# Redesigning a Minibinder for a Cupin Type-2 Domain-Containing Protein

The target is a cupin type-2 domain-containing protein from the Bacteroidota/Chlorobiota group.

Target sequence: MKYLSLVLAIIVTVNCNSRSSLENTHTHFQLESGNLMSDISEDLLGNSLTYPDGDPSLTTSVAVWESGFVSPWHYHPFTGSATVLQGELTVDFDTTSSINDSDGDKVSSMRKTFKAGEAIMAIQNVWHQASNQSDEQLIFMVSWIGEKGKPVVMQ

Starting binder sequence: SREVEFLELSVANQRQSVETAREKVEEARARDPGSPKLQKLQERLKALERFLGSLEAELAEARRRA

Folding the sequences together gives this model.
């Protein structure tokens, strides 16, 4: 039984009790027309963009997270475009663990923070944990460039 | 402030992770000081120590702004 499930449940419970979830004052986006990301061929770790070789598929996901939400540690086998629409996204990376080493504790070795209007290439094959550490509701969207029948999130 | 509280928690958690990583290095060194496992653990410890330093610097800056 993993202790991660208990930590996640505690954080979700606190987030569910927030008065801000009832008001939902952060539903309006404050973006302007233009490119959020243009002609990008490397991720923030310097890895080159590559497209999958298999039968192609697209997946677009939206996340709406209240203050204090923390994801499980996970990785993505595919790249994509991640865009913050509202609030602030905090991402902790474990650059010291292999995706093939499933039995080790994951720990933060790098942190990045993204605000509304920022976009990044989604990071492939690196363990990370995303969270909402601000007081505002976080809304972000990811469009994954994947392969038919294969998941975009691995734990 | 929420920023300072988050950074204080982050530093505390990272200090614990560094301590745990140090213990693993000591255990591996005692078992086999020449092993590739020891080298990997030492590289991980160095990365975690470097990140702890950056968090401590960020916390100090956040406290000055508060």
């Amino acid at each position: 039984m993993k202790y991660l499930s208990l930590v996640l449940a505690i954080i979700v419970t606190v987030n569910c009790n927030s008065r801000s979830s009832l008001e939902n004052t952060h539903t309006h986006f404050q973006l302007e027309s233009g490119n959020l990301m243009s002609d990008i061929s490397e991720d923030l770790l310097g890895n080159s963009l590559t497209y999958p070789d298999g039968d192609p598929s697209l997946t677009t996901s939206v996340a709406v997270w209240e203050s204090g939400f923390v994801s499980p540690w996970h990785y993505h086998p595919f790249t994509g475009s991640a865009t913050v629409l509202q609030g602030e996204l905090t991402v902790d990376f474990d650059t010291t663990s292999s995706i093939n080493d499933s039995d080790g504790d994951k720990v933060s070795s790098m942190r990045k923070t993204f605000k509304a209007g920022e976009a990044i290439m989604a990071i492939q094959n690196v363990w990370h944990q995303a969270s909402n550490q601000s007081d505002e509701q976080l809304i972000f969207m990811v469009s994954w460039i994947g392969e038919k029948g294969k998941p975009v999130v691995m734990q | 402030s929420r920023e300072v509280e988050f950074l204080e928690l982050s530093v505390a958690n990272q200090r614990q992770s560094v301590e745990t990583a140090r213990e693993k290095v000591e255990e591996a060194r005692a078992r086999d000081p020449g092993s590739p496992k020891l080298q990997k653990l030492q590289e991980r410890l160095k990365a975690l120590e470097r990140f702890l330093g950056s968090l401590e610097a960020e916390l100090a800056e956040a406290r000055r702004r508060a």

Every structure and every binding outcome described here is a computational prediction; none comes from an assay.

## p.Leu48Ile

Leu48 sits on the binder's second helix, where it packs against the target's Val107 and Ser109. This swap keeps the side chain apolar and the same size but moves its branch point closer to the backbone.

Entry for p.Leu48Ile; relative to the parent sequence, predicted binding improves. Ile48 still packs on Val107 but no longer on Ser109. Elsewhere, binder Lys24 gains a salt bridge with target Asp105, while Arg2 loses its contacts with Gln133. The branched shape may simply suit Val107 better. The swap is carried forward, and this variant becomes the parent sequence.

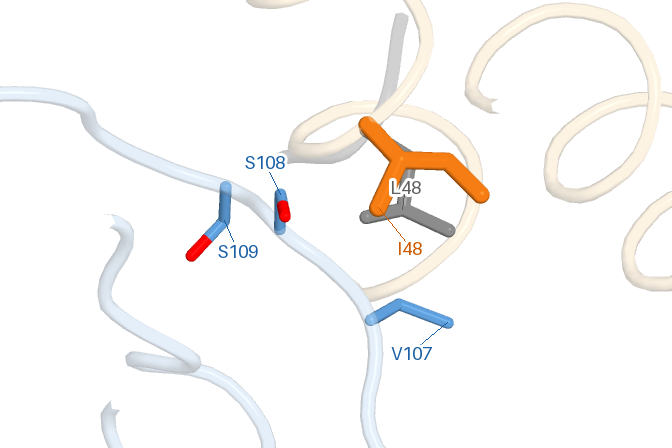
Close-up of p.Leu48Ile, with the old side chain in gray, the new one in orange and target residues Val107, Ser108 and Ser109 in blue. Here and below, any dashes link polar atoms that lie close in one sampled model; some don't hold up in repeat predictions, and the text doesn't count them.

## p.Ser17Thr/p.Ile48Val/p.Glu49Gln

Three swaps arrive together. Ser17, on helix 1, and Ile48, on helix 2, both pack on the target's Val107. Glu49, next to Ile48, has no steady target contact.

Here's what p.Ser17Thr/p.Ile48Val/p.Glu49Gln does to this binder: it raises predicted affinity. Thr17 and Val48 both keep packing on Val107, and Gln49 remains without a steady contact. Arg2 regains its hydrogen bond to the backbone of Gln133. A plausible reason is that threonine's extra methyl group and valine's compact shape share the space around Val107 well, though the three effects cannot be separated. All three swaps are kept in the new parent sequence.

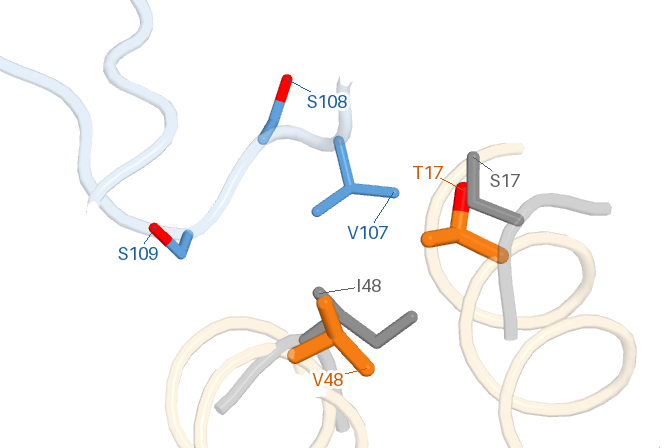
Close-up of p.Ile48Val and p.Ser17Thr beside target residues Val107, Ser108 and Ser109.

## p.Arg2Phe/p.Ala47Glu

Arg2, near the start of helix 1, is busy: it hydrogen-bonds to the target's Ser67 and to the backbone of Gln133 and Ser134, packs on Ser134 and Asp135, and forms a salt bridge with Asp135. Ala47, on helix 2, makes only slight contact with Thr96 and Ser109. The variant places phenylalanine at the first position and glutamate at the second.

Taken together, p.Arg2Phe/p.Ala47Glu appears to disfavor binding strongly, according to the prediction. The model no longer settles on a reliable placement for the binder, so no new contacts can be read. Phenylalanine has neither the charge nor the hydrogen-bonding groups of arginine, which probably contributes, but the share due to Glu47 is unknown. The parent sequence stands.

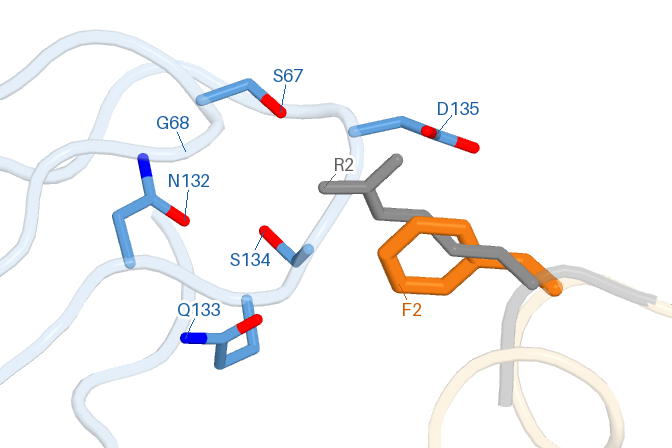
Close-up of p.Arg2Phe, with the variant laid onto the parent's pose near target residues Ser67, Gly68, Asn132, Gln133, Ser134 and Asp135.

## p.Glu23Arg/p.Lys24Arg

These neighbors lie on helix 1. Glu23 has no steady target contact, whereas Lys24 forms a salt bridge with the target's Asp105. Both become arginine, so position 23 reverses its charge and position 24 keeps it.

Once p.Glu23Arg/p.Lys24Arg is made, the binder is predicted to grip the target about as tightly as the parent sequence does. Neither arginine shows a steady contact, and the salt bridge with Asp105 disappears. That bridge therefore seems to contribute little, unless a gain elsewhere hides its loss. The swaps are not carried forward.

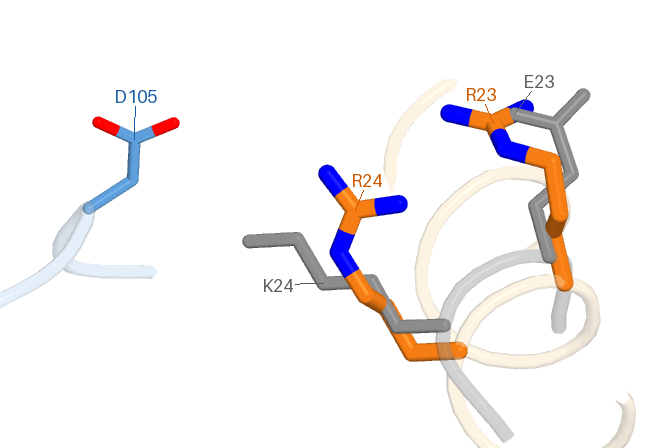
Close-up of p.Lys24Arg and p.Glu23Arg, with target residue Asp105.

## p.Ser10Tyr/p.Gln14Val

Ser10 and Gln14 lie one turn apart on helix 1. Ser10 hydrogen-bonds to the target's Arg111, and the Gln14 side chain hydrogen-bonds to the backbone of Ser108. The variant puts a bulky aromatic residue at the first position and an apolar one at the second.

If the binder is given p.Ser10Tyr/p.Gln14Val, it will likely bind the target much worse, by this prediction. No dependable pose emerges. Valine's side chain cannot hydrogen-bond, and tyrosine is far larger than serine, so a lost bond and crowding are both reasonable suspects. The pair does not show which matters more, and the parent sequence stays in place.

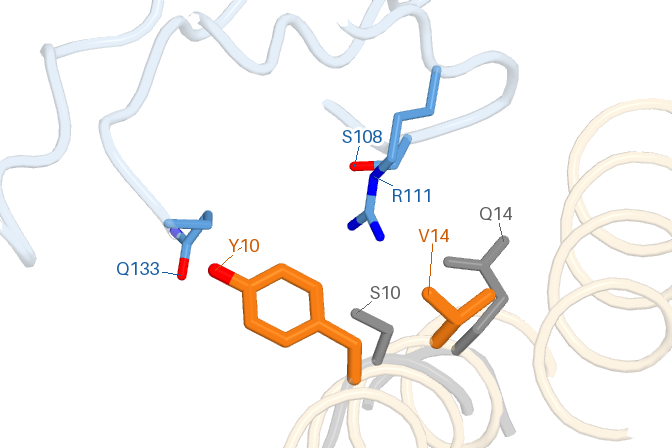
Close-up of p.Ser10Tyr and p.Gln14Val, with the variant laid onto the parent's pose near target residues Ser108, Arg111 and Gln133.

## p.Lys40Glu/p.Leu55Asp

Both positions are on helix 2. Lys40 forms a salt bridge with the target's Asp101, and Leu55 only grazes Arg111. Each swap introduces a negative charge.

With the p.Lys40Glu/p.Leu55Asp variant, binding of the binder to the target is expected to decrease greatly relative to the parent sequence. Asp55 does gain a salt bridge with Arg111, but Glu40 has no steady contact and Arg2 loses its hydrogen bond to Ser67. Repulsion between Glu40 and Asp101 may play a part; clearly, one new salt bridge does not rescue the variant. Neither swap is retained.

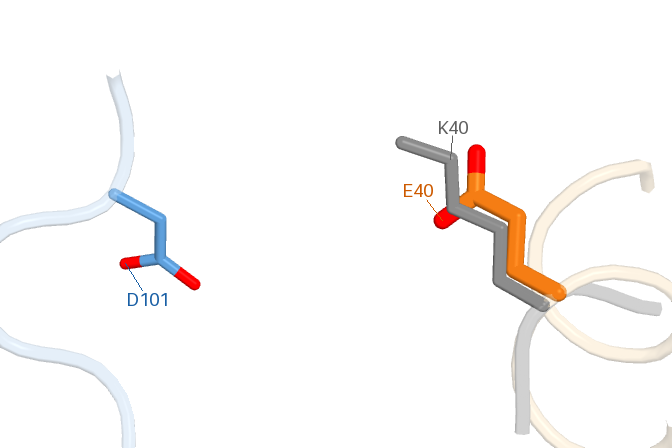
Close-up of p.Lys40Glu, with target residue Asp101.

## p.Glu19Gln

Glu19, on helix 1, has no steady contact with the target. Glutamine is nearly the same size but uncharged.

Entry for p.Glu19Gln; relative to the parent sequence, predicted binding persists essentially unchanged. Gln19 also makes no steady contact. The salt bridge between binder Lys40 and target Asp101 vanishes in this model without an evident penalty, which suggests that it matters little. The parent sequence is unchanged.

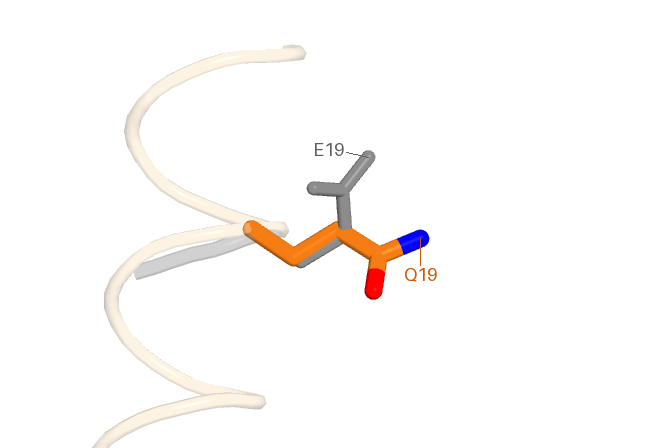
Close-up of p.Glu19Gln, where no target residue is near enough to be drawn.

## p.Gln14Asp/p.Phe51Arg

Gln14 again supplies the hydrogen bond to the backbone of Ser108. Phe51, on helix 2, packs across the target's Ser108, Ser109, Met110 and Arg111. This variant gives position 14 a negative charge and position 51 a positive one.

Here's what p.Gln14Asp/p.Phe51Arg does to this binder: it sharply lowers predicted affinity. The binder's placement is no longer reliable. Replacing an aromatic ring with a positive charge beside Arg111 is likely unfavorable, though Asp14 may share the blame. Both swaps are set aside.

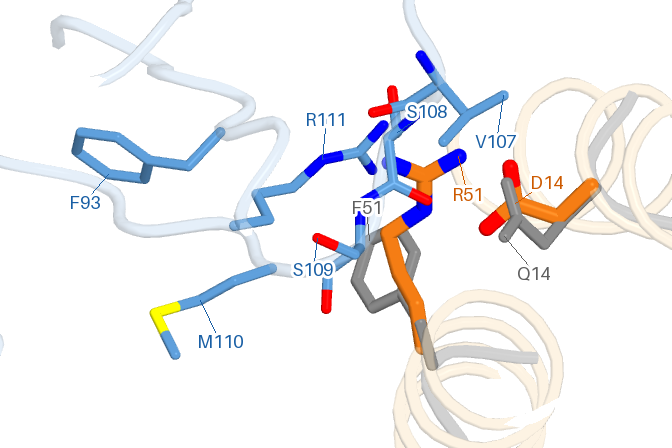
Close-up of p.Phe51Arg and p.Gln14Asp, with the variant laid onto the parent's pose near target residues Phe93, Val107, Ser108, Ser109, Met110 and Arg111.

## p.Glu26Arg

Glu26, farther along helix 1, has no steady target contact. The swap reverses its charge.

Taken on its own, p.Glu26Arg appears to be binding-neutral in the prediction. Arg26 finds no steady partner either, consistent with a position outside the working interface. The swap is not adopted.

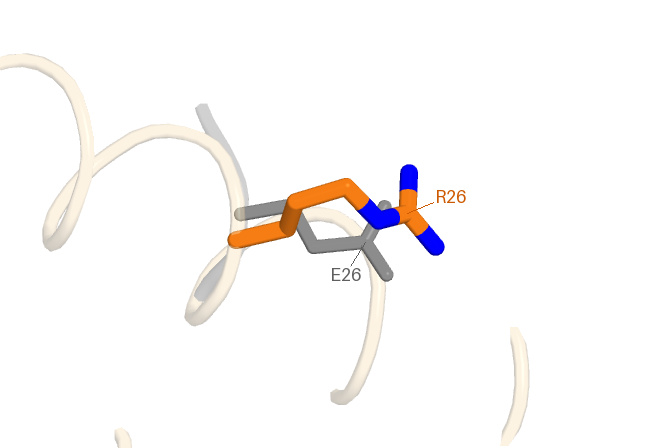
Close-up of p.Glu26Arg, where no target residue is near enough to be drawn.

## p.Arg2Tyr/p.Ala47Tyr/p.Phe51Ile

Arg2 holds its polar network around Ser67, Gln133, Ser134 and Asp135; Ala47 lightly touches Thr96 and Ser109; Phe51 covers the stretch from Ser108 to Arg111. The variant places tyrosine at the first two positions and isoleucine at the third.

Once p.Arg2Tyr/p.Ala47Tyr/p.Phe51Ile is made, the binder is predicted to grip the target far more loosely than the parent sequence does. No trustworthy pose remains. Tyrosine lacks arginine's positive charge, and isoleucine lacks an aromatic ring; either loss could hurt, as could the added bulk at position 47. The parent sequence remains.

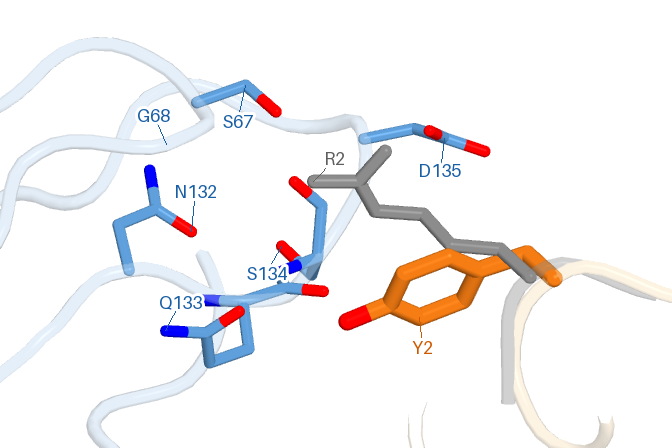
Close-up of p.Arg2Tyr, with the variant laid onto the parent's pose near target residues Ser67, Gly68, Asn132, Gln133, Ser134 and Asp135.

## p.Arg2Ala/p.Lys24Ile/p.Phe51Asn

Here the same Arg2 network and Phe51 packing are altered, along with Lys24 and its salt bridge to Asp105. Alanine, isoleucine and asparagine take their places.

If the binder is given p.Arg2Ala/p.Lys24Ile/p.Phe51Asn, it will likely bind the target much worse, as modelled. The pose again becomes unreliable. Alanine removes arginine's charge and reach, while asparagine swaps an apolar ring for a small polar group. These are probable causes, but the variant cannot rank them. None of the swaps is kept.

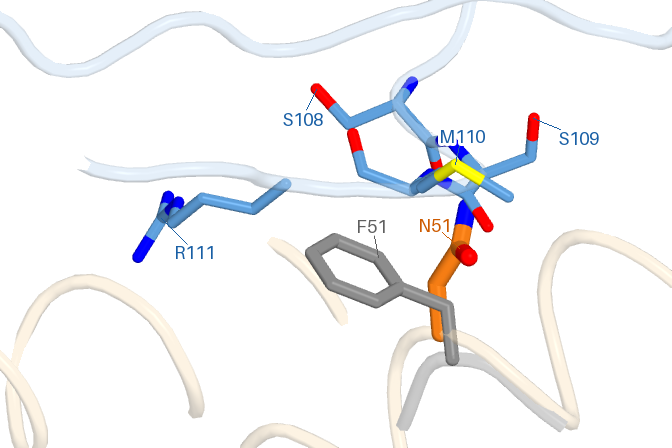
Close-up of p.Phe51Asn, with the variant laid onto the parent's pose near target residues Ser108, Ser109, Met110 and Arg111.

## p.Gln14Ala/p.Arg44Lys

Gln14 bonds to the backbone of Ser108. Arg44, on helix 2, forms salt bridges with the target's Asp94 and Asp103, hydrogen-bonds to Thr96, Ser97 and the backbone of Asp105, and packs on Thr96 and Val107. The variant shortens the first side chain and exchanges one positive residue for another at the second.

With the p.Gln14Ala/p.Arg44Lys variant, binding of the binder to the target is expected to decrease greatly relative to the parent sequence. Ala14 has no steady contact, and Lys44 keeps only its packing on Thr96. Positive charge alone seems not to replace arginine's broader hydrogen-bonding ability, although the loss at position 14 is mixed in. The parent sequence carries on.

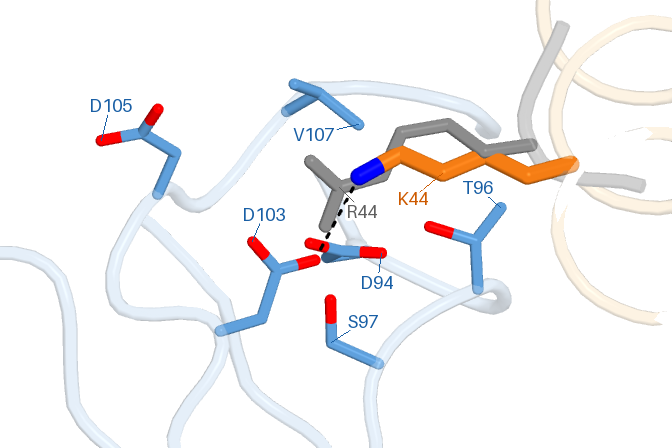
Close-up of p.Arg44Lys, with target residues Asp94, Thr96, Ser97, Asp103, Asp105 and Val107.

## p.Phe6Leu

Phe6, on helix 1, packs on the target's Thr90, Arg111 and Gln133. Leucine remains apolar but is smaller and has no ring.

Entry for p.Phe6Leu; relative to the parent sequence, predicted binding deteriorates. Leu6 only brushes Gln133, and Arg2 loses its hydrogen bond to Ser67. Since this swap is tested alone, the drop belongs to it, probably because leucine covers less surface than the aromatic ring. Phe6 stays.

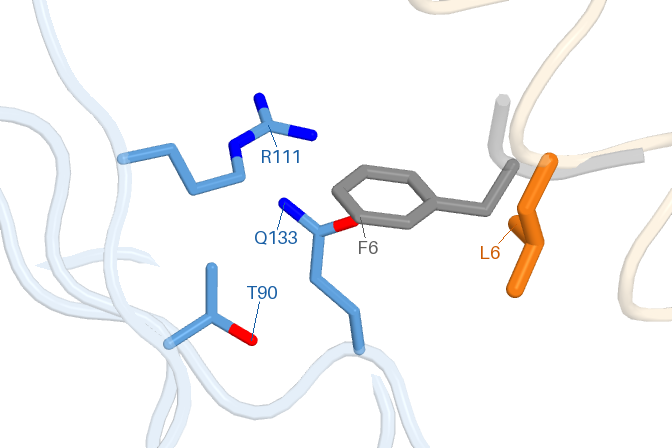
Close-up of p.Phe6Leu, with target residues Thr90, Arg111 and Gln133.

## p.Ser1Asn/p.Asn13Lys

Ser1 lies in the loop before helix 1, and Asn13 lies on that helix. Neither has a steady target contact. One swap exchanges polar residues; the other adds a positive charge.

Here's what p.Ser1Asn/p.Asn13Lys does to this binder: it raises predicted affinity. Yet neither new residue gains a steady contact, and the salt bridge between Lys40 and Asp101 is lost. The contacts do not explain the improvement, nor can it be assigned to either swap. Both are carried into the new parent sequence.

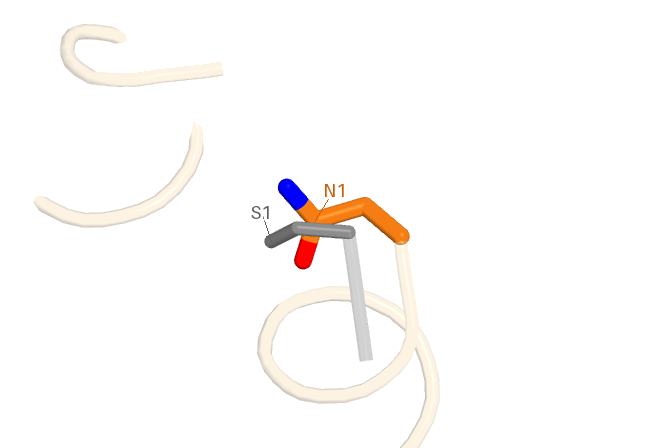
Close-up of p.Ser1Asn, where no target residue is near enough to be drawn.

## p.Glu19Gln/p.Glu26Arg

Two helix 1 positions seen earlier now change together in the new parent sequence. Neither Glu19 nor Glu26 has a steady target contact.

Taken together, p.Glu19Gln/p.Glu26Arg appears to be binding-neutral, as predicted. Gln19 and Arg26 remain without steady contacts, although Phe6 now also packs on Thr90. Changing charge at these two sites seems to have little effect on the interface. The parent sequence is retained.

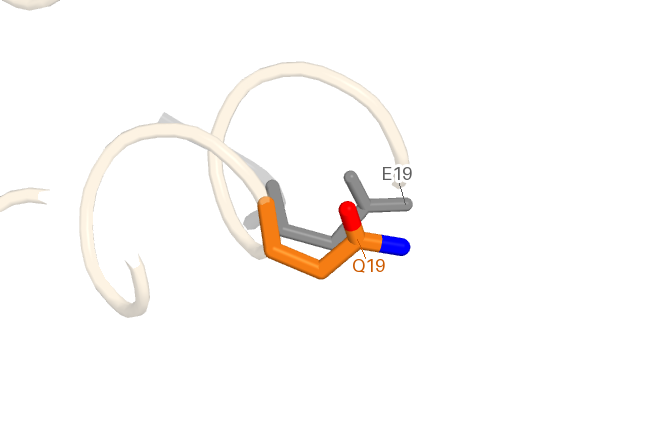
Close-up of p.Glu19Gln, where no target residue is near enough to be drawn.

## p.Lys24Arg/p.Glu56Gln

In the current parent sequence, Lys24 only lightly touches Asp105, and Glu56, on helix 2, has no steady target contact. The first swap preserves positive charge; the second removes a negative one.

Once p.Lys24Arg/p.Glu56Gln is made, the binder is predicted to grip the target about as tightly as the parent sequence does. Neither new side chain makes a steady contact, in keeping with two positions that contribute little. The swaps are not carried forward.

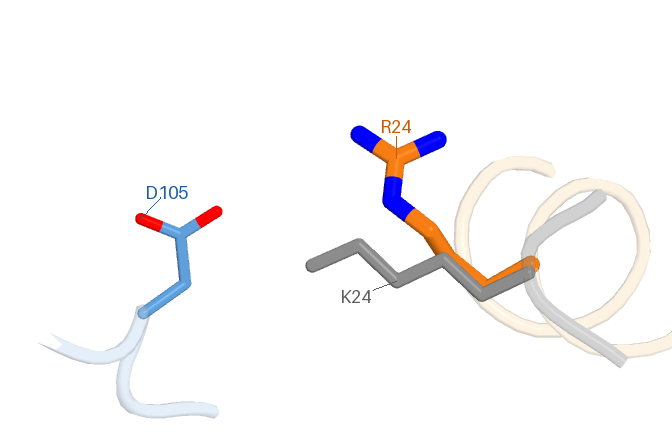
Close-up of p.Lys24Arg, with target residue Asp105.

## The final design

The overall best is the p.Ser1Asn/p.Asn13Lys variant, which also carries Thr17, Val48 and Gln49. Its binding is predicted to be far better than that of the starting design, and its modelled interface is confident.

Final binder sequence: NREVEFLELSVAKQRQTVETAREKVEEARARDPGSPKLQKLQERLKAVQRFLGSLEAELAEARRRA

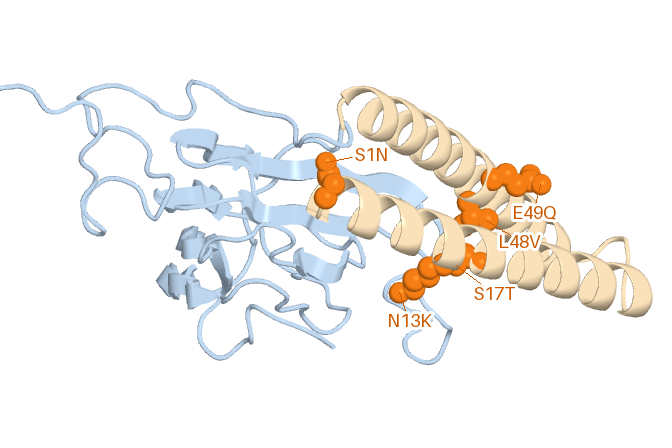
The whole final complex, with the target in pale blue, the binder in pale orange and the side chains that differ from the start shown as orange spheres.

## What this target wants from a binder

The predictions favor a polar anchor at each side of an apolar center. At position 2, arginine serves Ser67, Gln133, Ser134 and Asp135; phenylalanine, tyrosine and alanine all accompany large predicted losses, though always alongside other swaps. At position 44, arginine reaches Asp94, Thr96, Ser97 and Asp105. Lysine looks like a poor substitute, but it was tried only together with p.Gln14Ala.

Between these anchors, aromatic side chains appear to suit positions 6 and 51. The case for Phe6 is the cleaner one, because leucine weakens predicted binding on its own. At position 51, arginine, isoleucine and asparagine all appear in much weaker variants, never alone. Around Val107, small branched side chains work well: valine at 48 and threonine at 17.

Gln14 is best kept for its bond to the backbone of Ser108, since valine, aspartate and alanine each coincide with large losses. Ser10, which bonds to Arg111, also merits caution, although its only replacement came with a change at 14.

Positions 19 and 26 tolerate changes of charge, and position 24 accepts arginine. The Lys40 salt bridge seems dispensable, but glutamate there is a risk. The benefit of Asn1 and Lys13 remains unexplained, a reminder that visible contacts do not account for every predicted gain.